# Side-chain chemistry of a minibinder against a DUF6875 domain protein

This site on a DUF6875 domain-containing protein from Actinomycetes poses a problem of mixed chemistry. Its largely helical surface sets leucines and prolines among the hydroxyl groups of threonine, tyrosine and serine. Burying nonpolar side chains is generally favorable, but taking water from polar groups carries a cost unless they find new partners.

Target sequence: MLIRESSARLALIELGDLARNDLPSWLEKHEESLREIVEWASSYLSRPHPEVGRKGHVCPFVKTSMNRELFYLAVESGVPKSSAETAEVLRGYRDWFVELARQHGGAAQYTTILVLFPDLPRDRVVEIIENTQELLKADYVSHGLMIGEFHDGPPAKSGLWNPEFRPLKSPVPLLAIRHMVPTDLPFLKDDPEQLAEYLRRYGKQSQPAMAAPPPARERGEDH

Starting binder sequence: GLTEKQWELLDRGADLALAVIAEAERKRADFVIGERNGIHVYFFVYNGTRMVAVTDENQKQLYFELEQMRANLAEVKRRRAQ

Structure prediction before any mutation:
Amino acid sequence: MLIRESSARLALIELGDLARNDLPSWLEKHEESLREIVEWASSYLSRPHPEVGRKGHVCPFVKTSMNRELFYLAVESGVPKSSAETAEVLRGYRDWFVELARQHGGAAQYTTILVLFPDLPRDRVVEIIENTQELLKADYVSHGLMIGEFHDGPPAKSGLWNPEFRPLKSPVPLLAIRHMVPTDLPFLKDDPEQLAEYLRRYGKQSQPAMAAPPPARERGEDH
Amino acid sequence: GLTEKQWELLDRGADLALAVIAEAERKRADFVIGERNGIHVYFFVYNGTRMVAVTDENQKQLYFELEQMRANLAEVKRRRAQ
Repeated sequence: MLIRESSARLALIELGDLARNDLPSWLEKHEESLREIVEWASSYLSRPHPEVGRKGHVCPFVKTSMNRELFYLAVESGVPKSSAETAEVLRGYRDWFVELARQHGGAAQYTTILVLFPDLPRDRVVEIIENTQELLKADYVSHGLMIGEFHDGPPAKSGLWNPEFRPLKSPVPLLAIRHMVPTDLPFLKDDPEQLAEYLRRYGKQSQPAMAAPPPARERGEDH
Repeated sequence: GLTEKQWELLDRGADLALAVIAEAERKRADFVIGERNGIHVYFFVYNGTRMVAVTDENQKQLYFELEQMRANLAEVKRRRAQ
């Protein structure tokens, strides 16, 4: 388990902490929710789901994240006062995510944080989960990140956000933090600044495609 | 020039990319998605430029403006005929 002391105490639970039954007393009341989400992530989130999308995984790297021990859980006990308060907490997790991912080096892209709200009543889910995600999306995208909303109620937003990433059912309300991937383009296309950030990150990988590589090689290759 | 891995990605996505381009032109759409066998193809417009992206199941992506993508797809067809 990882602890960070900043404007508030934050904690990240590793899968090994659950496997060893090694939770501090203040998390013991949430153990069942944590175990339920781990099972859900392993069996539902990481598998292809025809009902979510015809031909893809719900989240492309969840299984790899878990296998490489880069999958973290956080618990926000109680009921937040507002989406603004929740957003401030999630900015703390965003800053920590960026630091953790940097420390993972070549595996950074597999870093995942699920922030659980196990005490959240159903009549607060739209405000705390969906509205907070909408508030934070541009901020997360500017850091090369995605934030996803998950809960067990009907979605508050109409239309297709992405057939594979519409608010997915989860047994516990949560906000998921991960790196942006190239297949996130449909989520970003309608906001010019988010699309610009996407292209800034991935455009360099595919350009310039026309020039033949200079044969000057490699002879002085060493960098 | 493209690397061999980049040509392989375009080869895997070529038929889907042609279908996505044809649909975008028929509908005069600013955004079209195609998916087949783990390959995603996106037609989109950015700052007035028509773009086509091809992405594999490992999140490796190539993208070009439309006419360059057409030229690359035509080259894929020539390579297949060899």

The 82-residue binder met the site with residues from four β-strands. Each variant was made from, and compared with, the best design up to that point, called the reference. All structures and effects on binding were a prediction model's estimates, presumably reasonable but never measured.

1. Binder Gln59, on the fourth strand, lay against target Phe61, Val181, Pro182 and Thr183, hydrogen bonding to both the backbone and side chain of that threonine. Gln59→Val was worth a look, because it greatly impaired predicted binding. The variant could not be placed reliably on the target, probably because valine has neither glutamine's reach nor its amide.

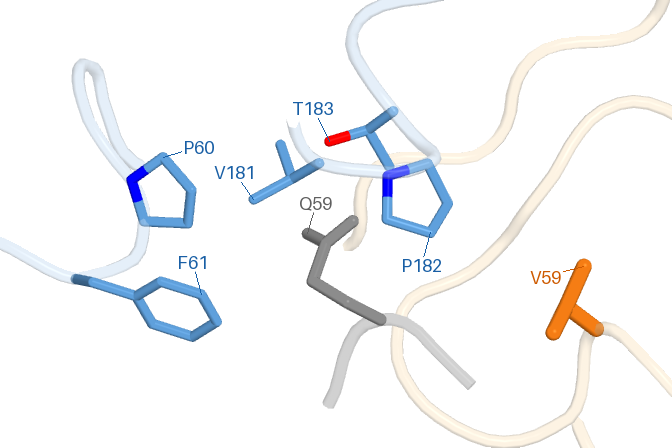
Gln59→Val laid onto the earlier pose, with the old side chain gray, the new one orange, and target residues including Phe61, Pro182 and Thr183 blue. These views use one predicted model apiece and draw its polar contacts as dashes; the text counts only contacts that most of the models share.

2. Binder Tyr63, on the same strand, touched target Leu199 and Gly203, while its backbone hydrogen bonded to target Ser206. Under Tyr63→Asp, predicted binding was far worse. No dependable arrangement emerged, and a short, charged side chain presumably suited this nonpolar patch poorly.

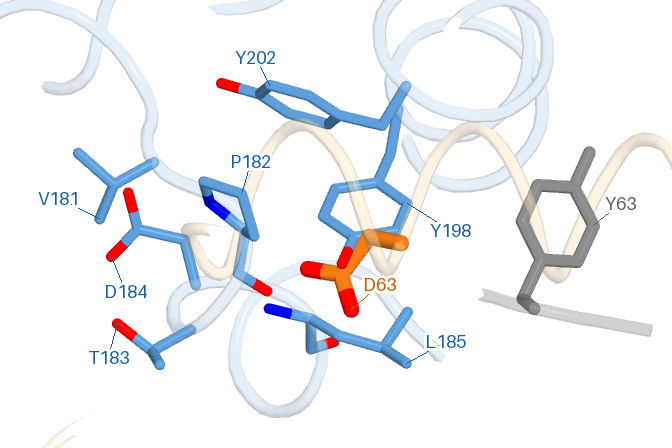
Tyr63→Asp laid onto the earlier pose, with target Leu185, Tyr198 and Tyr202.

3. The change Gln61→Val replaced a fourth-strand residue that rested on target Pro182 and hydrogen bonded to target Tyr198. The computed outcome was a large decline in binding. The binder's position became uncertain, suggesting that this design relied on the glutamine's polar link.

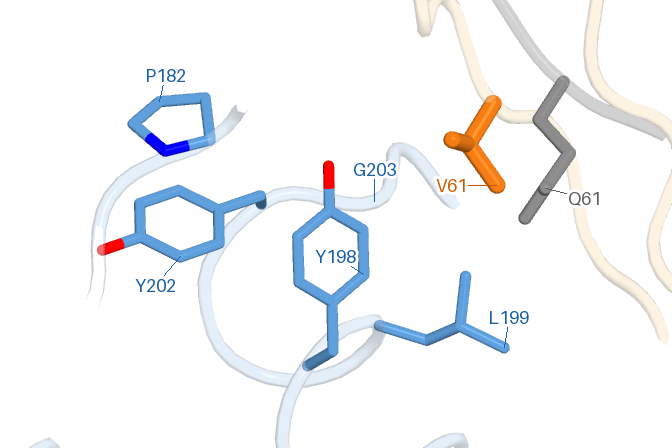
Gln61→Val with target Pro182, Tyr198 and Tyr202.

4. Binder Glu65, also on the fourth strand, had no lasting contact with the target. Glu65→Thr deserved attention because it improved predicted binding, and the variant became the reference. Threonine made no steady contact either, although the binder shifted on the target. Its preference for β-strands may have helped, but direct contacts did not explain the gain.

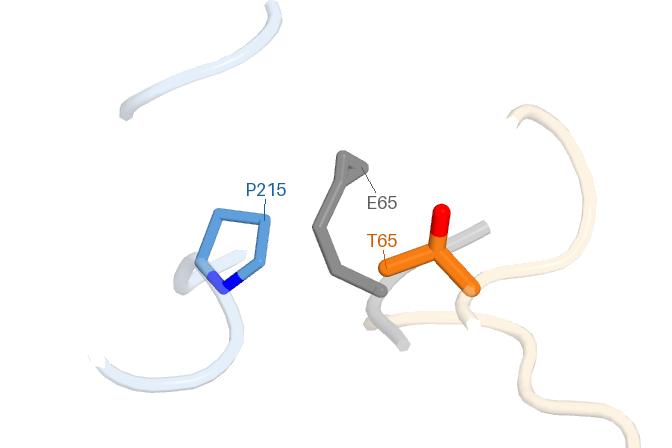
Glu65→Thr with target Pro215.

5. Binder Gly48, in a loop, only grazed target Arg217. Under Gly48→Glu, modelled binding was essentially unaffected, and glycine was kept. The glutamate found no steady partner, so a nearby opposite charge was apparently not enough to make a salt bridge.

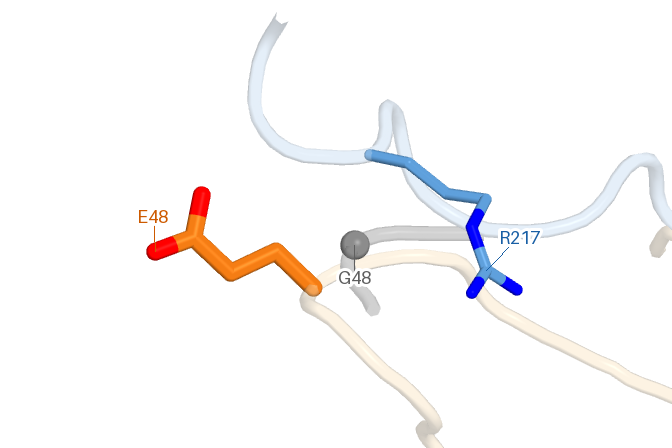
Gly48→Glu with target Arg217.

6. The change Gln59→Ile removed the binder amide that bonded to target Thr183 beside target Phe61, Val181 and Pro182. The predicted outcome was a steep decline in binding, with no convincing placement. Isoleucine is larger than valine yet also failed, which pointed to the missing hydrogen bonds, although both are also branched close to the backbone.

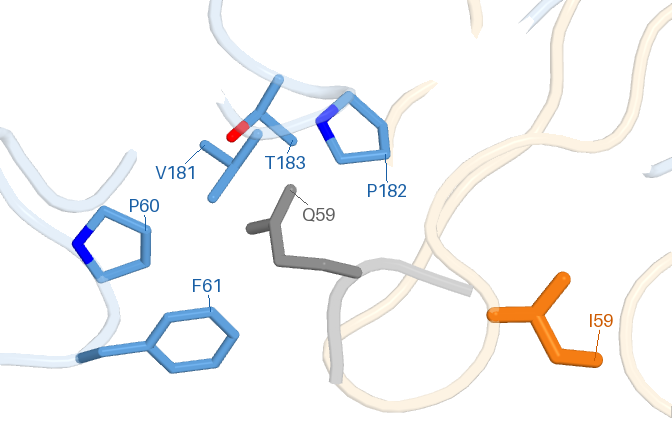
Gln59→Ile laid onto the earlier pose, with target Phe61, Val181, Pro182 and Thr183.

7. Binder Phe64, on the fourth strand, made only glancing contact with target Ser206. Phe64→Gln was instructive, because it severely impaired predicted binding. The complex no longer had a well-defined geometry. So faint a contact could not explain this, and the ring may instead have supported the binder's own structure.

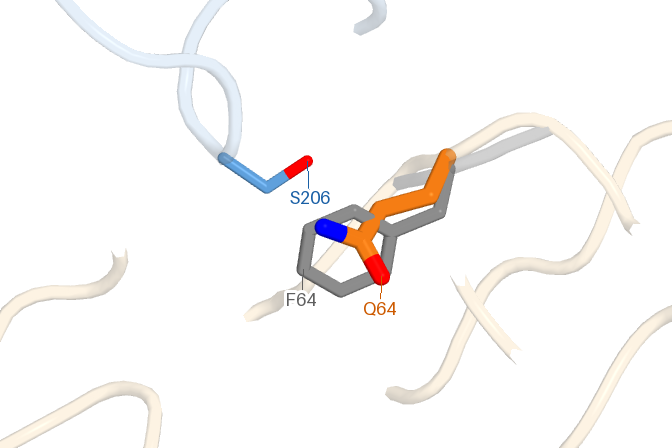
Phe64→Gln laid onto the earlier pose, with target Ser206.

8. Binder Asn47, in a loop, brushed target Ala216 and Arg217. Under Asn47→Trp, computed binding was worse. The tryptophan reached target Pro192, but binder Tyr42 lost contact with target Thr183, and binder Gln59 with target Phe61. The bulky ring seemed to gain a peripheral contact at the expense of central ones.

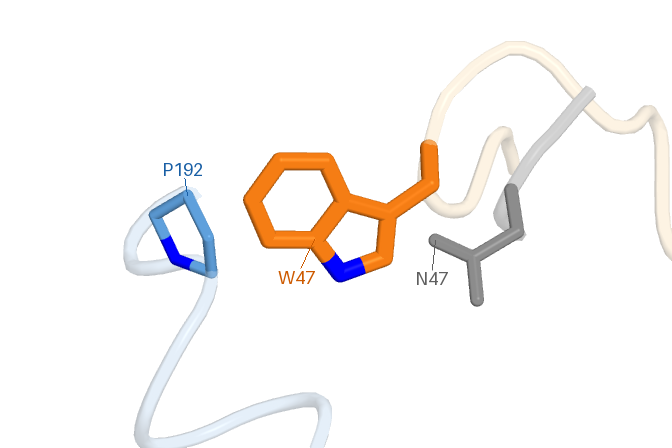
Asn47→Trp with target Pro192.

9. The change Gln61→Pro was made where the binder's glutamine met target Pro182 and bonded to target Tyr198. The outcome for predicted binding was a large decline, and no reliable pose was found. Like valine, proline could not supply the side-chain hydrogen bond that this reference apparently needed.

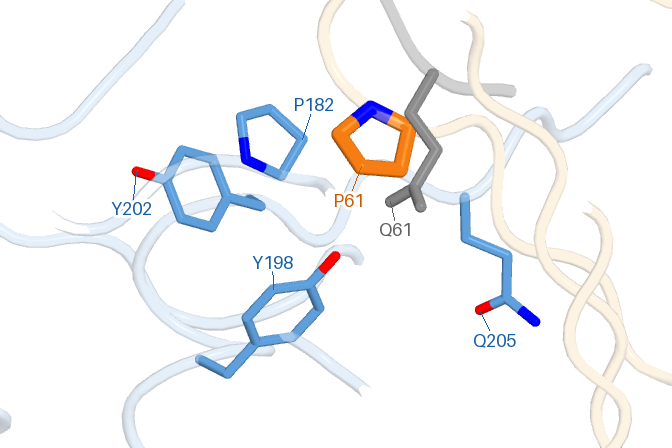
Gln61→Pro with target Pro182, Tyr198, Tyr202 and Gln205.

10. Binder Gly48 lay just within reach of target Arg217. Gly48→Trp merited a look, because it impaired modelled binding. The new ring merely skimmed target Glu218. Since glutamate had been tolerated here, the likelier problem was aromatic bulk with nowhere to settle, rather than the loss of glycine.

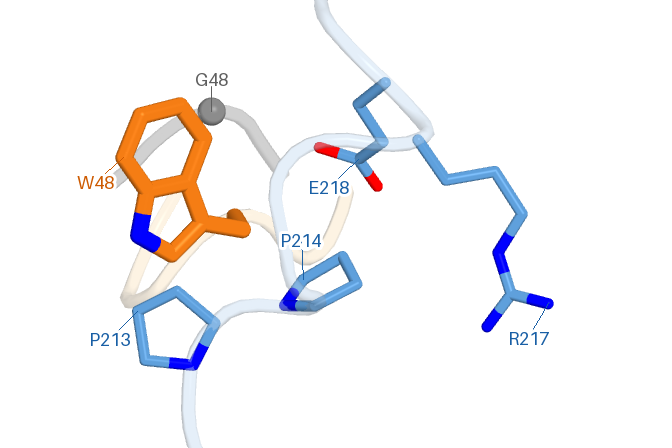
Gly48→Trp with target Pro213, Pro214, Arg217 and Glu218.

11. Binder Tyr63 covered target Leu199 and Gly203 and made a backbone hydrogen bond to target Ser206. Under Tyr63→Ile, predicted binding was far better, and the reference now carried Tyr63→Ile + Glu65→Thr. Isoleucine kept those contacts and added target Tyr202, while binder Glu35 parted from target Lys55. A compact, strand-favoring hydrocarbon probably fitted this patch better than either tyrosine or aspartate.

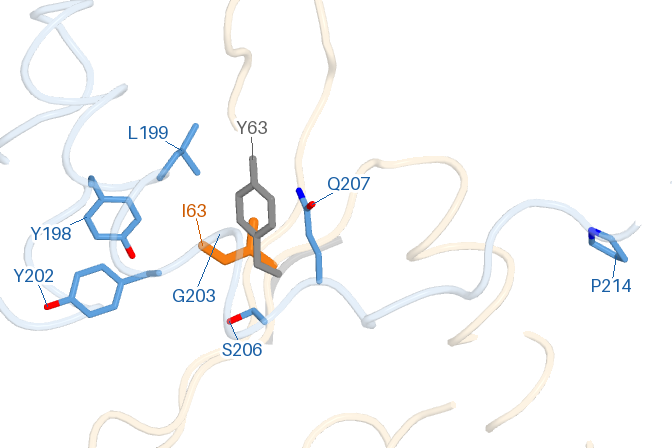
Tyr63→Ile with target Leu199, Tyr202, Gly203 and Ser206.

12. The change Gln61→Pro was made in the new reference, where the glutamine lay on target Pro182 and hydrogen bonded to its backbone and to target Tyr198. The computed outcome was no appreciable change in binding, and glutamine stayed. Proline nestled against target Pro182 and Tyr202. Binder Thr55 moved from target Thr183 to Pro182, binder Glu35 met target Arg54, and binder Gln59 lost its packing against target Val181 and Pro182. The earlier proline variant differed only at position 63, so binder Ile63 plausibly made the hydrogen bonds at position 61 dispensable.

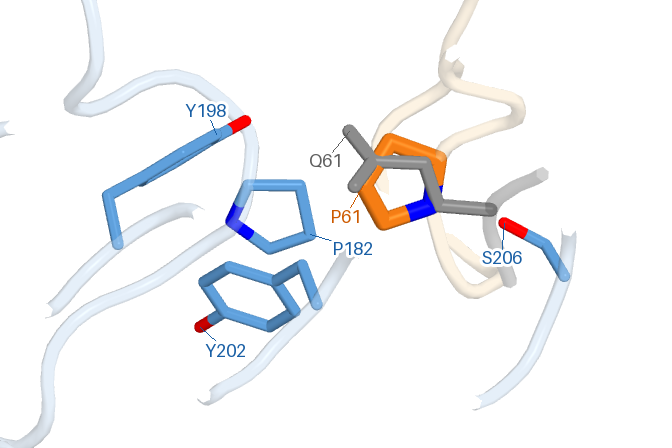
Gln61→Pro with target Pro182, Tyr198, Tyr202 and Ser206.

13. Binder Phe31, on the first strand, contacted target Leu185, Pro186 and Lys189. Phe31→Tyr was of interest because it hardly moved predicted binding, and it was not carried forward. Tyrosine retained only target Lys189, and binder Ile33 traded target Pro186 for Trp161. Binder Tyr42 lost target Thr183, and binder Ile63 its backbone bond to target Ser206. The contacts did not explain why these losses cost so little.

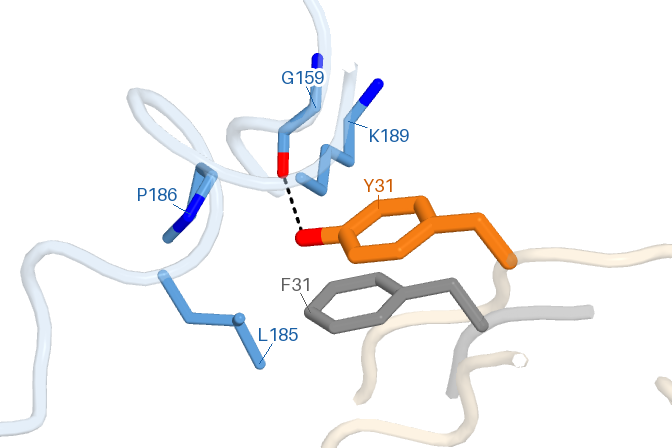
Phe31→Tyr with target Leu185, Pro186 and Lys189.

14. The change Thr55→Val swapped a hydroxyl for a methyl group on the binder's third strand, where threonine touched target Thr183. The predicted outcome was an improvement in binding, and this variant became the reference. Valine met both target Pro182 and Thr183. Binder Gln61 gave up its bond to target Tyr198 to lie against target Tyr202 and bond to its backbone, while binder Ile63 gained target Tyr198. Since threonine and valine are nearly the same shape, the benefit probably came from a less polar surface facing the target's proline.

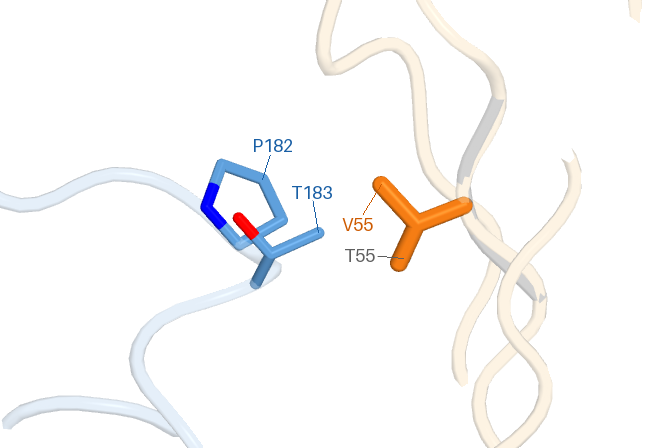
Thr55→Val, with the old binder laid onto the new pose beside target Pro182 and Thr183.

15. Binder Glu67, in the second helix, had no persistent target contact. Under Glu67→Ile, expected binding was about the same, and the reference stood. Binder Ile33 picked up target Trp161, but the new isoleucine found no steady partner, which probably explained the indifference.

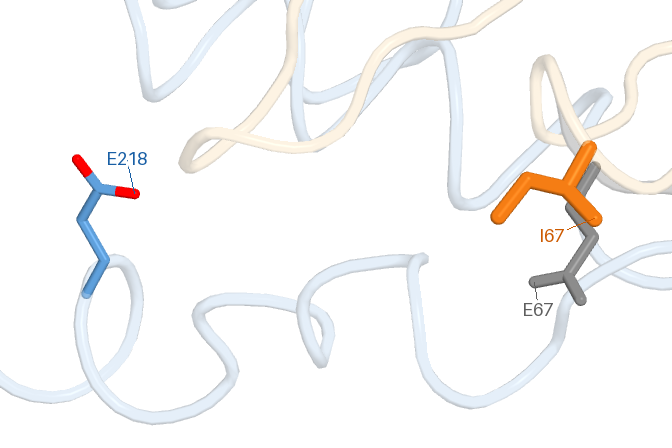
Glu67→Ile with target Glu218.

16. The change Tyr46→His altered a second-strand residue that spanned target Leu195, Ala196, Leu199 and Met210. The modelled outcome was a sharp decline in binding, leaving no trustworthy placement. Histidine's smaller, more polar ring presumably covered this hydrophobic surface poorly.

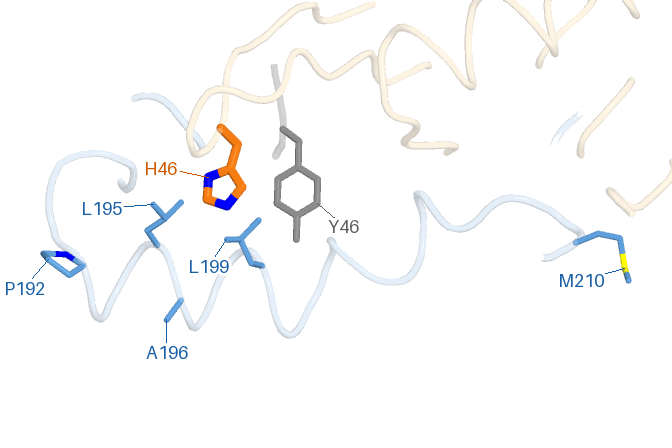
Tyr46→His with target Leu195, Ala196, Leu199 and Met210.

The best design overall was variant 14, carrying Thr55→Val + Tyr63→Ile + Glu65→Thr. It was predicted to bind far better than the starting design, and its interface was modelled with confidence.

Final binder sequence: GLTEKQWELLDRGADLALAVIAEAERKRADFVIGERNGIHVYFFVYNGTRMVAVVDENQKQLIFTLEQMRANLAEVKRRRAQ

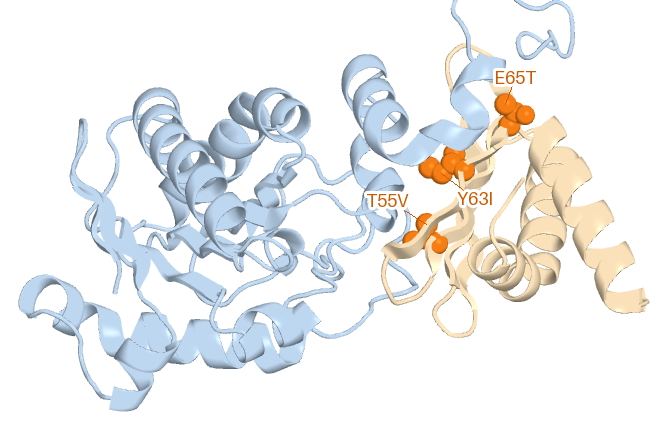
The whole final complex, with the target pale blue, the binder pale orange, and side chains that differ from the start as orange spheres.

Taken together, the predictions favored a largely nonpolar sheet with a polar anchor, binder Gln59, hydrogen bonded to target Thr183. They preferred valine at binder position 55 against target Pro182, isoleucine at 63 against target Leu199 and Tyr202, and tyrosine at 46 over the patch around target Leu195. Binder Phe31, Tyr42 and Phe44 covered target Leu185, although the latter two were never varied. Phenylalanine at binder position 64 and threonine at 65 were also favored, for reasons the contacts left unclear. Glutamine was the safest choice at binder position 61, where proline was tolerated only alongside Ile63. On the binder, the predictions argued against branched hydrocarbons at 59, aspartate at 63, smaller polar replacements for the rings at 46 and 64, and tryptophan in the loop at 47 or 48.